Q: The target is the P pilus assembly protein, pilin FimA, from Yersiniaceae: MWGSVAGRKAFELAFNQCPAGLASIGYSFAATTQVLDAANGVVAPNATSSAGGVGIQLLRGNNLPVTFGTVYLLDNYNSSAKANYRVPMQAGLFQVGNAVTAGTANTAITFTLNYK

The starting nanobody is: QVQLVESGGGSVQAGGSLRLSCAASGNTFSLAGLGWFRQAPGKEREGVAALVSILGTTYYADSVKGRFTVSLDNAKNTVYLQMNSLKPEDTALYYCAAATNFRLTGDGSDPLYNYWGQGTQVTVSA

In silico complex, binder last:
């Protein structure tokens, strides 16, 4: 069943002590495993994983899939003051085949800060 | 760019304490991952401690857990390594490292360290 989602886990990126005076602060994600479903932000488990029929989905906190390679901006960046910012995130399993088999599903995603 | 300058190294007898400092300058807001590494003569460089502020986590090598503490002074852009109960096997050149890129995983993160200090020597005598 393509598109089924289970086991979402919330986490948060903390951008601490961001300085004043920048034009923008952004962030982006790059996959280290095959992108299985670019529109849904789904990547393959790594070679040491044992589960079948699943990918790992990365979401921004508004339940929107991450587009790998896209630079997202800190929406609330205040260039007038040093401040802290939080970006809510989620990750979960995403069914990518007709059958799911039990096991581990792991990947790594490269996170990059972008600023001007 | 980012410059990292370590200080606070020296000689101490076993059981003693030292606090290492790593002052960061330049484009420092990008330093969401900071770590301490060490290399003894004839050995490979090893990770000692890390602070990944973007995820709010710290990591310690098993050999230093309970003895070393990493902390960050955001106002001074300075990371510290408090080293207590020092042993002769802690003798090494200690360097600070910083990362602007991370490999995020389900259980944590691995900083991809791309800035390095010159190192500060720690010598622990028996």
């Amino acid at each position: 069943m393509w598109g089924s989602v289970a086991g979402r886990k919330a986490f948060e990126l903390a951008f601490n002590q961001c300085p004043a005076g920048l034009a923008s602060i952004g962030y982006s994600f790059a996959a280290t495993t095959q992108v299985l479903d670019a529109a849904n932000g789904v990547v393959a488990p790594n070679a040491t994983s044992s589960a079948g029929g699943v990918g790992i989905q990365l979401l921004r906190g508004n339940n929107l899939p991450v587009t790998f390679g896209t630079v997202y901006l800190l929406d609330n960046y205040n260039s007038s003051a040093k401040a802290n910012y939080r970006v809510p995130m989620q990750a979960g399993l995403f069914q990518v085949g007709n059958a799911v088999t039990a096991g581990t599903a792991n990947t790594a995603i490269t996170f990059t800060l972008n600023y001007k | 760019q980012v410059q990292l300058v370590e200080s606070g190294g020296g000689s101490v007898q076993a059981g003693g304490s030292l606090r290492l400092s790593c002052a960061a300058s330049g484009n420092t807001f990008s330093l969401a991952g900071l770590g301490w590494f060490r290399q003894a003569p004839g050995k490979e460089r090893e990770g000692v401690a890390a602070l990944v502020s973007i995820l709010g986590t710290t990591y310690y090598a098993d050999s230093v857990k309970g003895r070393f503490t990493v902390s960050l002074d955001n106002a001074k852009n300075t990371v510290y390594l408090q080293m207590n109960s020092l042993k002769p096997e802690d003798t090494a050149l200690y360097y600070c490292a910083a990362a602007t890129n991370f490999r995020l995983t389900g259980d944590g993160s691995d900083p991809l360290y791309n800035y390095w200090g010159q190192g500060t020597q720690v010598t622990v005598s028996a």

All structures and effects here are model predictions, untested by experiment.

The first round changes binder Ser30 to Ile in CDR1 and Asn101 to Gln in CDR3, numbering sequentially along the chain. Ser30 grazes target Leu113, and Asn101 grazes target Thr110 and Phe111. How would affinity compare?

A: Predicted affinity is higher, and this becomes the working design. The pose shifts, with Ile30 brushing target Tyr115 while Gln101 rests against target Thr110 and Thr112 and hydrogen-bonds to the latter. The longer amide probably reaches these polar strand residues better, though either substitution could be responsible.

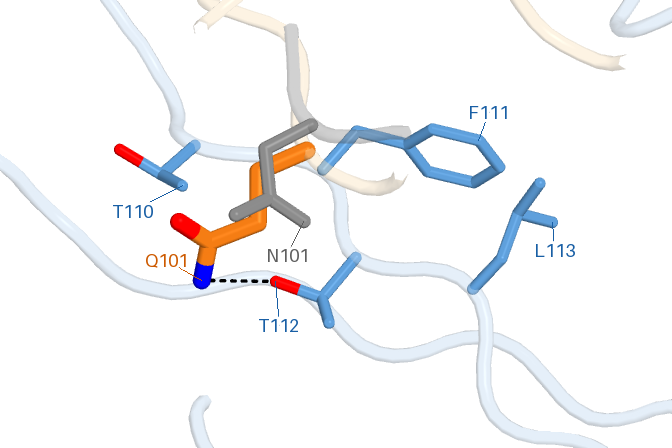
Asn101 to Gln beside target Thr110, Phe111 and Thr112, with the old side chain gray, the new one orange and the target blue. Here and below, any dashes link polar atoms that lie close in one sampled model; the text goes by what most predictions agree on, which may be fewer bonds.

Q: What is the impact of Leu31 to Phe, Leu34 to Met and Phe102 to Thr? Neither CDR1 leucine has a steady target contact, while Phe102 lies against target Phe111, their backbones hydrogen-bonded.

A: Predicted binding strength increases greatly, and all three are kept. Thr102 retains both interactions, Phe31 skims target Leu113 and Tyr115, and Met34 has no lasting contact. Binder Ile30 gains target Cys18 and a backbone hydrogen bond to Tyr115, binder Ala32 meets target Phe111, and binder Phe29 leaves target Pro19 and Leu22. Small, strand-favoring threonine may let the loops settle closer, but its share is not isolated.

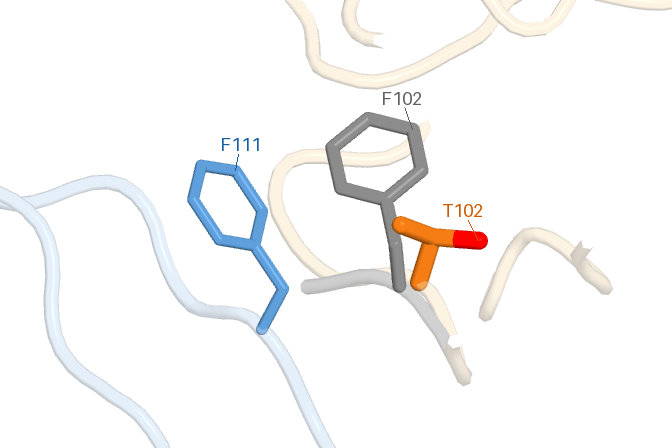
Phe102 to Thr beside target Phe111.

Q: Is binding preserved with Phe31 to Tyr, Ser53 to Thr and Ile54 to Val? Phe31 skims target Leu113 and Tyr115. In CDR2, Ser53 grazes target Ala14, while Ile54 bonds to that residue's backbone and nestles against target Leu13, Phe15 and Phe111.

A: No, predicted binding is reduced, so the working design stands. Tyr31 brushes only target Leu113, and Thr53 still grazes Ala14. Val54 keeps the backbone bond and target Phe111 but loses Leu13 and Phe15, suggesting that valine is too short for this hydrophobic patch.

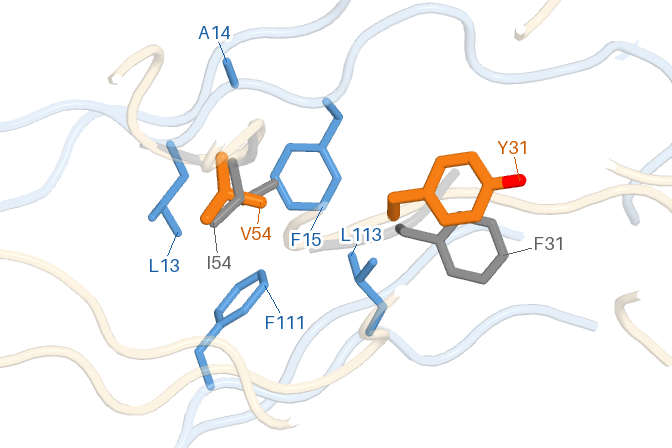
Ile54 to Val and Phe31 to Tyr with target Leu13, Phe15, Phe111 and Leu113.

Q: Should we expect improvement from Leu55 to His, Arg103 to Lys and Leu104 to Pro? Leu55 contacts target Phe11, and Arg103 touches target Ala108 and hydrogen-bonds to Thr110. Leu104 meets target Phe29 and Phe111 and pairs with the backbone of Ile109.

A: No, expect a steep decline, so none is kept. The variant cannot be placed reliably on the target. Proline lacks a backbone amide hydrogen and could break the strand pairing, although the other substitutions may also hurt.

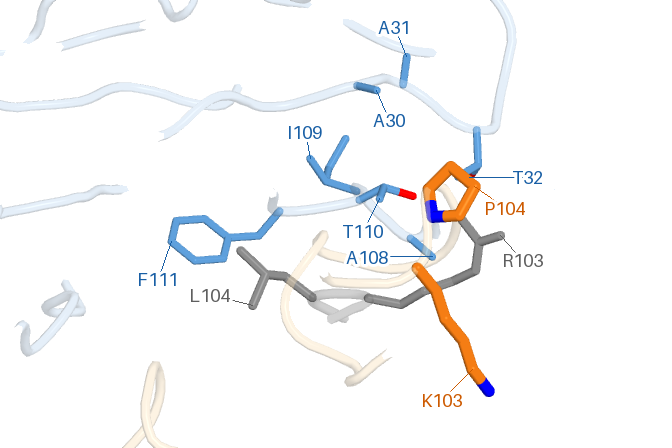
Leu104 to Pro and Arg103 to Lys, overlaid on the earlier pose near target Ala108, Ile109 and Thr110.

Q: Any penalty from Phe31 to His and Ile54 to Phe? Phe31 lightly touches target Leu113 and Tyr115, and Ile54 sits against target Leu13, Phe15 and Phe111.

A: Yes, a large predicted penalty, and both are dropped. His31 grazes only target Leu113, and binder Phe29 loses target Tyr115. Phe54 keeps its backbone bond but trades target Leu13 for Leu113. The ring may fit less well than a branched chain, though the contacts hardly explain so large a loss.

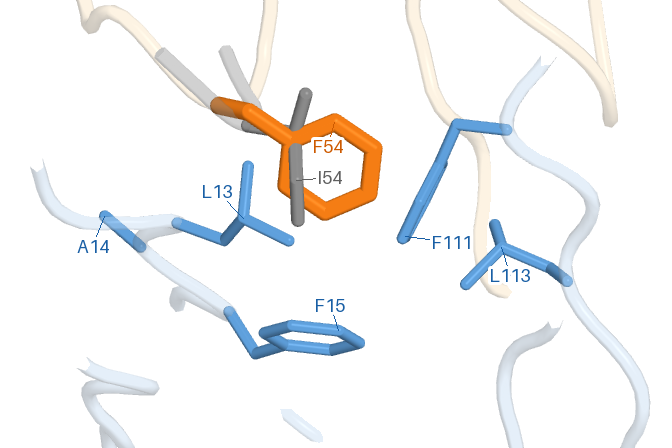
Ile54 to Phe among target Leu13, Phe15, Phe111 and Leu113.

Q: Does Ile54 to Tyr with Arg103 to Thr compromise binding? Ile54 occupies that same hydrophobic patch, and Arg103 contacts target Ala108 and Thr110.

A: Yes, severely in the prediction, with no dependable pose, so the working design stays. Tyrosine may crowd the patch, and threonine may be too short to replace arginine's hydrogen bond.

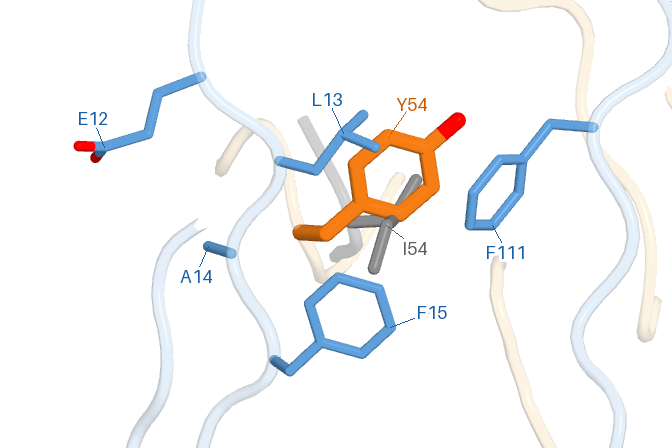
Ile54 to Tyr, overlaid on the earlier pose near target Leu13, Phe15 and Phe111.

Q: Imagine Thr57 to Ser, Tyr59 to Leu and Thr105 to Leu. The first two, in CDR2, have no steady target contact, and Thr105 in CDR3 rests on target Ala108. How would affinity compare?

A: Predicted affinity is higher, and all three join the working design. Leu105 reaches target Phe11, Ala91 and Ile109, while Ser57 and Leu59 stay out of contact. Binder Leu104 gains target Leu13 and binder Gly106 pairs with the backbone of target Thr107, though Ile30 stops packing against target Tyr115. Leucine filling a hydrophobic site is the likeliest explanation, but it is not tested alone.

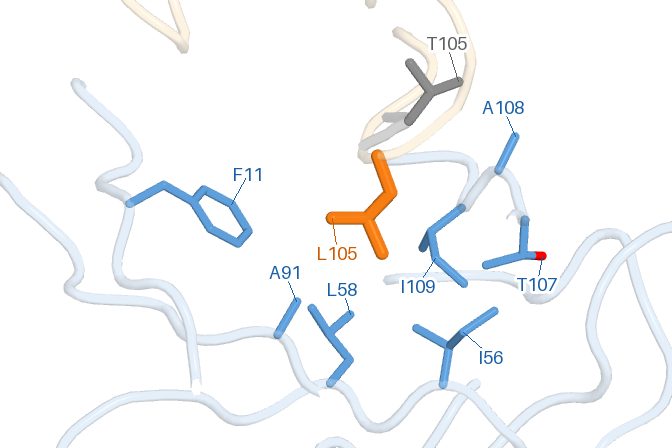
Thr105 to Leu among target Phe11, Ala91, Ala108 and Ile109.

Q: What is the impact of Ser53 to Arg, Thr100 to Ile and Leu104 to Met? Ser53 grazes target Ala14, Thr100 pairs with the backbone of target Leu113, and Leu104 lies against target Leu13, Phe29 and Phe111.

A: Computed binding strength decreases sharply, and none is retained. No trustworthy pose emerges. Arginine may be too bulky there, or flexible methionine may fill leucine's site less snugly.

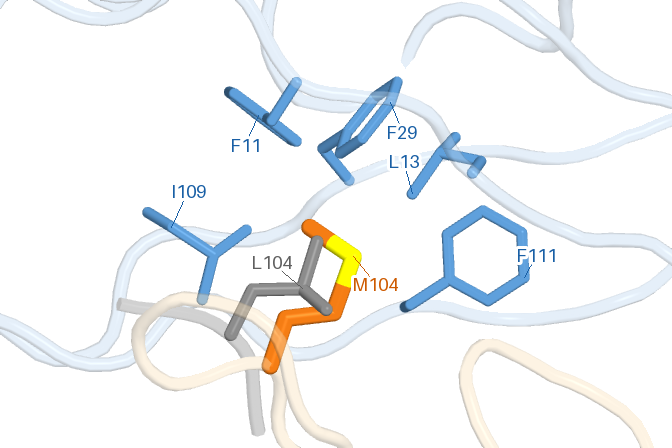
Leu104 to Met among target Leu13, Phe29, Ile109 and Phe111.

Q: Is binding preserved with Thr100 to Glu and Gln101 to Arg? Thr100 bonds to the backbone of target Leu113, and Gln101 engages target Thr110 and Thr112.

A: No, predicted binding is greatly reduced, and both are discarded. The binder's placement is uncertain, but long, charged side chains may suit this uncharged stretch of strand poorly.

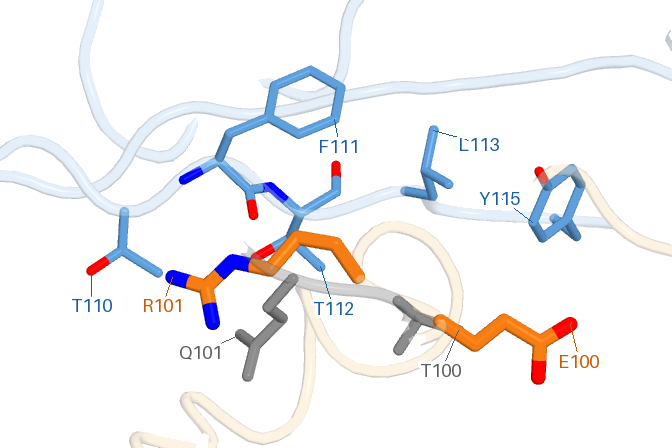
Gln101 to Arg and Thr100 to Glu, overlaid on the earlier pose near target Thr110, Thr112 and Leu113.

Q: Should Ile54 to Tyr, Leu55 to Phe and Arg103 to Phe improve the binder? Ile54 contacts target Leu13, Phe15 and Phe111, Leu55 meets target Phe11, and Arg103 hydrogen-bonds to target Thr110.

A: No, expect a large decline, leaving the working design unchanged. There is no reliable complex to inspect. The rings may overfill the CDR2 contact, and phenylalanine's side chain cannot supply arginine's hydrogen bond.

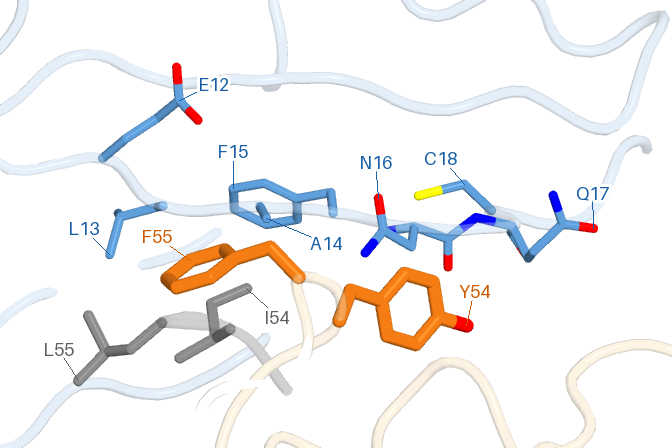
Ile54 to Tyr and Leu55 to Phe, overlaid on the earlier pose near target Leu13, Ala14 and Phe15.

Q: Any penalty from reverting Ile30 to Ser and Thr102 to Phe? Ile30 touches target Phe15 and Cys18 and makes a backbone hydrogen bond to Tyr115. Thr102 pairs with target Phe111.

A: Yes, a heavy predicted penalty, so neither is adopted. The pose is unresolved. Serine probably gives up hydrophobic packing, and phenylalanine may fit the strand pairing less comfortably, consistent with the first two rounds.

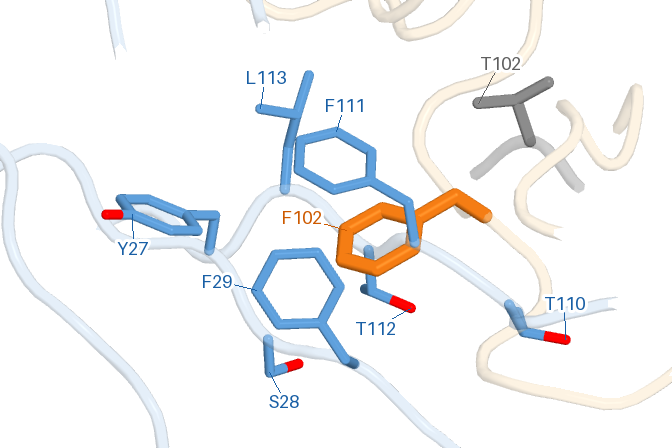
Thr102 to Phe, overlaid on the earlier pose near target Tyr27, Phe29 and Phe111.

Q: Do Ala32 to Asn, Thr102 to Phe and Leu105 to Thr compromise binding? Ala32 and Thr102 touch target Phe111, and Leu105 contacts target Phe11, Ala91 and Ile109.

A: Yes, modelled binding suffers badly, with no convincing placement, and the set is dropped. It undoes parts of two earlier gains and puts a larger, polar residue beside target Phe111, any of which could matter.

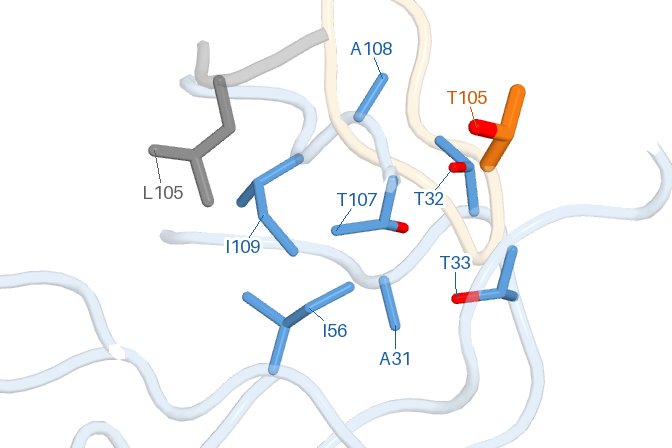
Leu105 to Thr, overlaid on the earlier pose near target Thr32, Ala108 and Ile109.

Q: Imagine Ile54 to Met, Leu105 to Lys and Gly106 to Leu. Ile54 and Leu105 occupy their hydrophobic sites, and Gly106 pairs with target Thr107. How would affinity compare?

A: Predicted affinity is far lower, and nothing carries forward. No pose is dependable, but burying lysine's charge would plausibly be costly, as might losing glycine's flexibility.

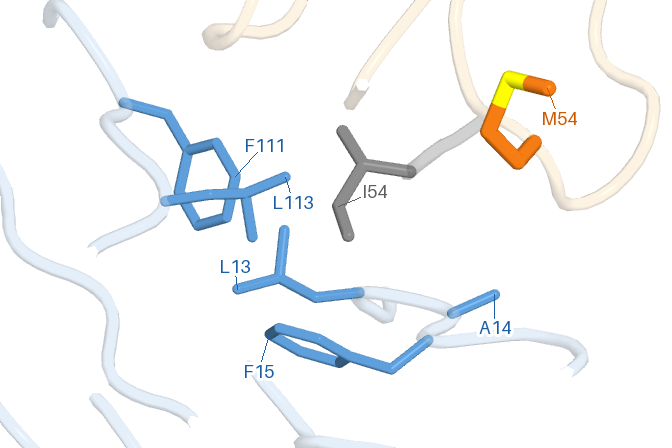
Ile54 to Met, overlaid on the earlier pose near target Leu13, Phe15 and Phe111.

Q: What is the impact of Val52 to Ile and Leu55 to Ile? Val52 has no steady target contact, and Leu55 leans on target Phe11.

A: Predicted binding strength is essentially unaffected, and the working design stays. Ile52 remains out of contact, while Ile55 brushes target Phe11, Glu12 and Leu13. Binder Leu104 loses target Leu13 and Phe29, and Gly106 loses its backbone bond, yet these conservative swaps appear tolerated.

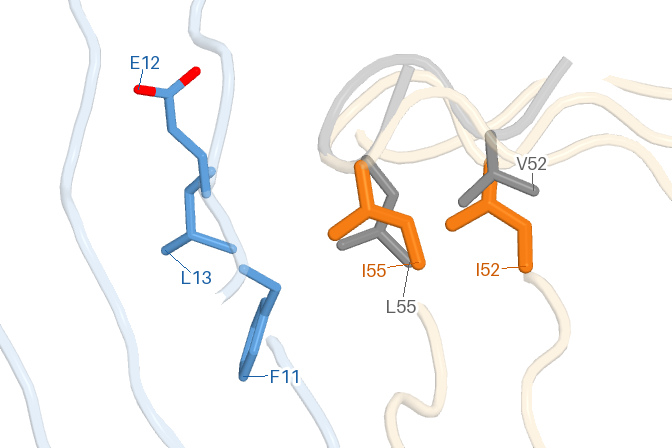
Leu55 to Ile and Val52 to Ile with target Phe11, Glu12 and Leu13.

Q: Is binding preserved with Ser53 to Asn and Leu55 to Gly? Ser53 grazes target Ala14, and Leu55 covers target Phe11.

A: No, predicted binding is reduced, and neither is kept. Asn53 and Gly55 form backbone bonds with target Asn16 and Ala14 respectively, but Ile54 loses its own, and CDR1 contacts rearrange. The new bonds apparently do not repay the lost packing and shifted pairing.

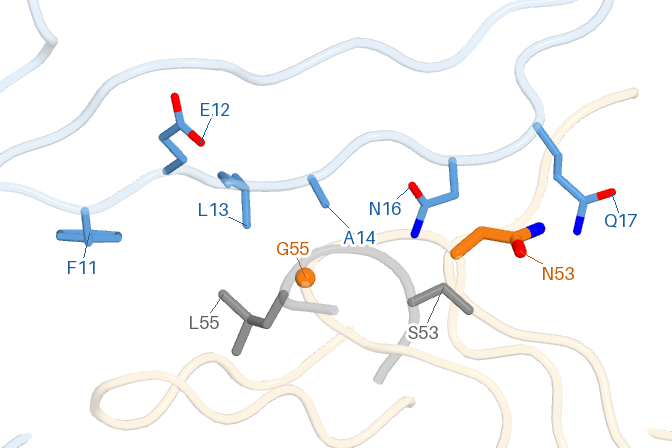
Ser53 to Asn and Leu55 to Gly with target Phe11, Ala14 and Asn16.

Q: Should we expect improvement from Arg103 to Thr and Leu105 to Thr? Arg103 hydrogen-bonds to target Thr110, and Leu105 meets target Phe11, Ala91 and Ile109.

A: No, expect a large decline, so both are set aside. Thr103 merely skims target Ala108 and Ile109, Thr105 falls back onto target Ala108, and binder Leu104 and Gly106 lose the contacts gained in round seven. That supports a role for Leu105, although losing arginine's bond may contribute.

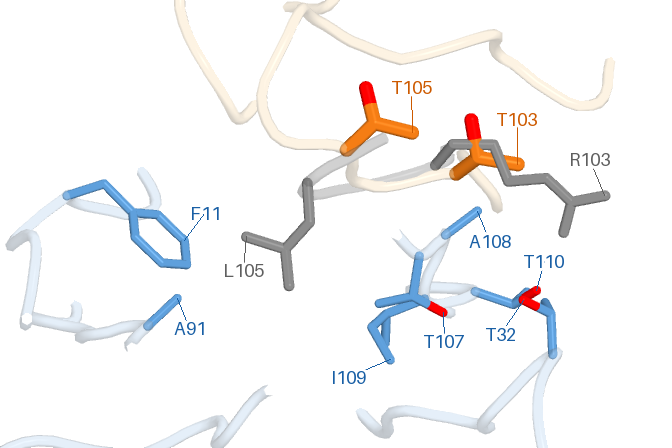
Leu105 to Thr and Arg103 to Thr with target Phe11, Ala108, Ile109 and Thr110.

Q: Any penalty from Gln101 to Val, Arg103 to Trp and Leu104 to Trp? Gln101 and Arg103 hydrogen-bond to target Thr112 and Thr110 respectively, and Leu104 sits among target Leu13, Phe29 and Phe111.

A: Yes, a large computed penalty, and the working design holds. No clear pose results. The variant probably sacrifices polar contacts while forcing tryptophan into a leucine-sized space.

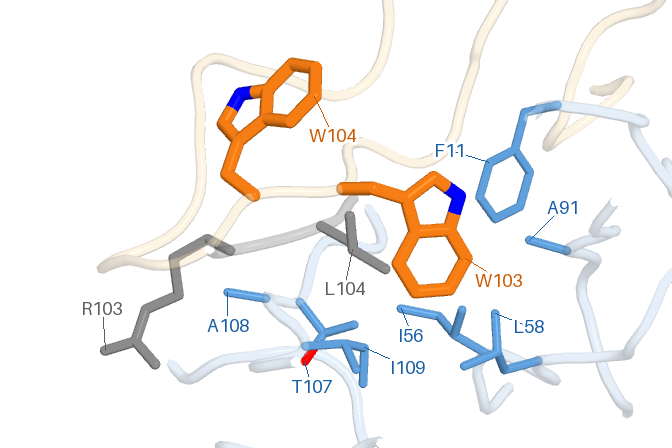
Leu104 to Trp and Arg103 to Trp with target Phe11, Ala108 and Ile109.

Q: Do Thr100 to Asp and Leu105 to Ser compromise binding? Thr100 pairs with target Leu113, and Leu105 contacts target Phe11, Ala91 and Ile109.

A: Yes, predicted binding is much weaker, and neither is kept. Asp100 retains the backbone bond, but Ser105 rests only on target Ala108, and Leu104 and Gly106 again lose their added contacts. Vacating the hydrophobic site is a likely cause, and aspartate's charge may add to it.

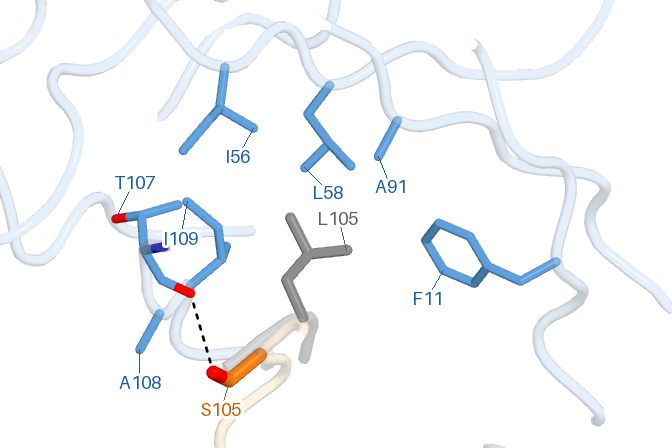
Leu105 to Ser among target Phe11, Ala91, Ala108 and Ile109.

Q: Which design comes out best?

A: The one from round seven, predicted to bind far better than the start. It carries Ile30, Phe31, Met34, Ser57, Leu59, Gln101, Thr102 and Leu105: QVQLVESGGGSVQAGGSLRLSCAASGNTFIFAGMGWFRQAPGKEREGVAALVSILGSTLYADSVKGRFTVSLDNAKNTVYLQMNSLKPEDTALYYCAAATQTRLLGDGSDPLYNYWGQGTQVTVSA

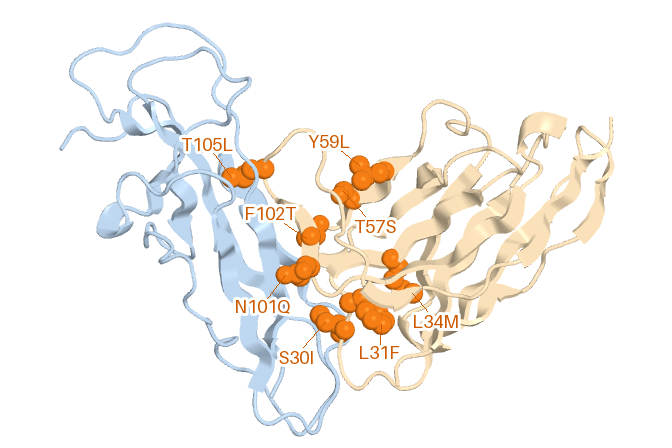
The whole final complex, target pale blue and binder pale orange, with side chains that differ from the start as orange spheres.

Q: What does this target want from a binder?

A: The predictions favor a CDR3 that pairs like a strand, with binder positions 100, 102, 104 and 106 bonding to the backbones of target Leu113, Phe111, Ile109 and Thr107. They favor threonine at 100 and 102, glycine at 106, and long polar Gln101 and Arg103 reaching the target's threonines.

Branched aliphatic side chains supply the favored packing: Ile30 on target Phe15 and Cys18, Ile54 and Leu104 on target Leu13 and Phe111, leucine or isoleucine at 55 by target Phe11, and Leu105 among target Phe11, Ala91 and Ile109.

They disfavor shrinking or enlarging Ile54, charge at 100, phenylalanine at 102, proline or tryptophan at 104, and polar residues at 105. Because every round combines substitutions, each preference remains an inference, best supported where it recurs, as at binder positions 54, 102 and 105.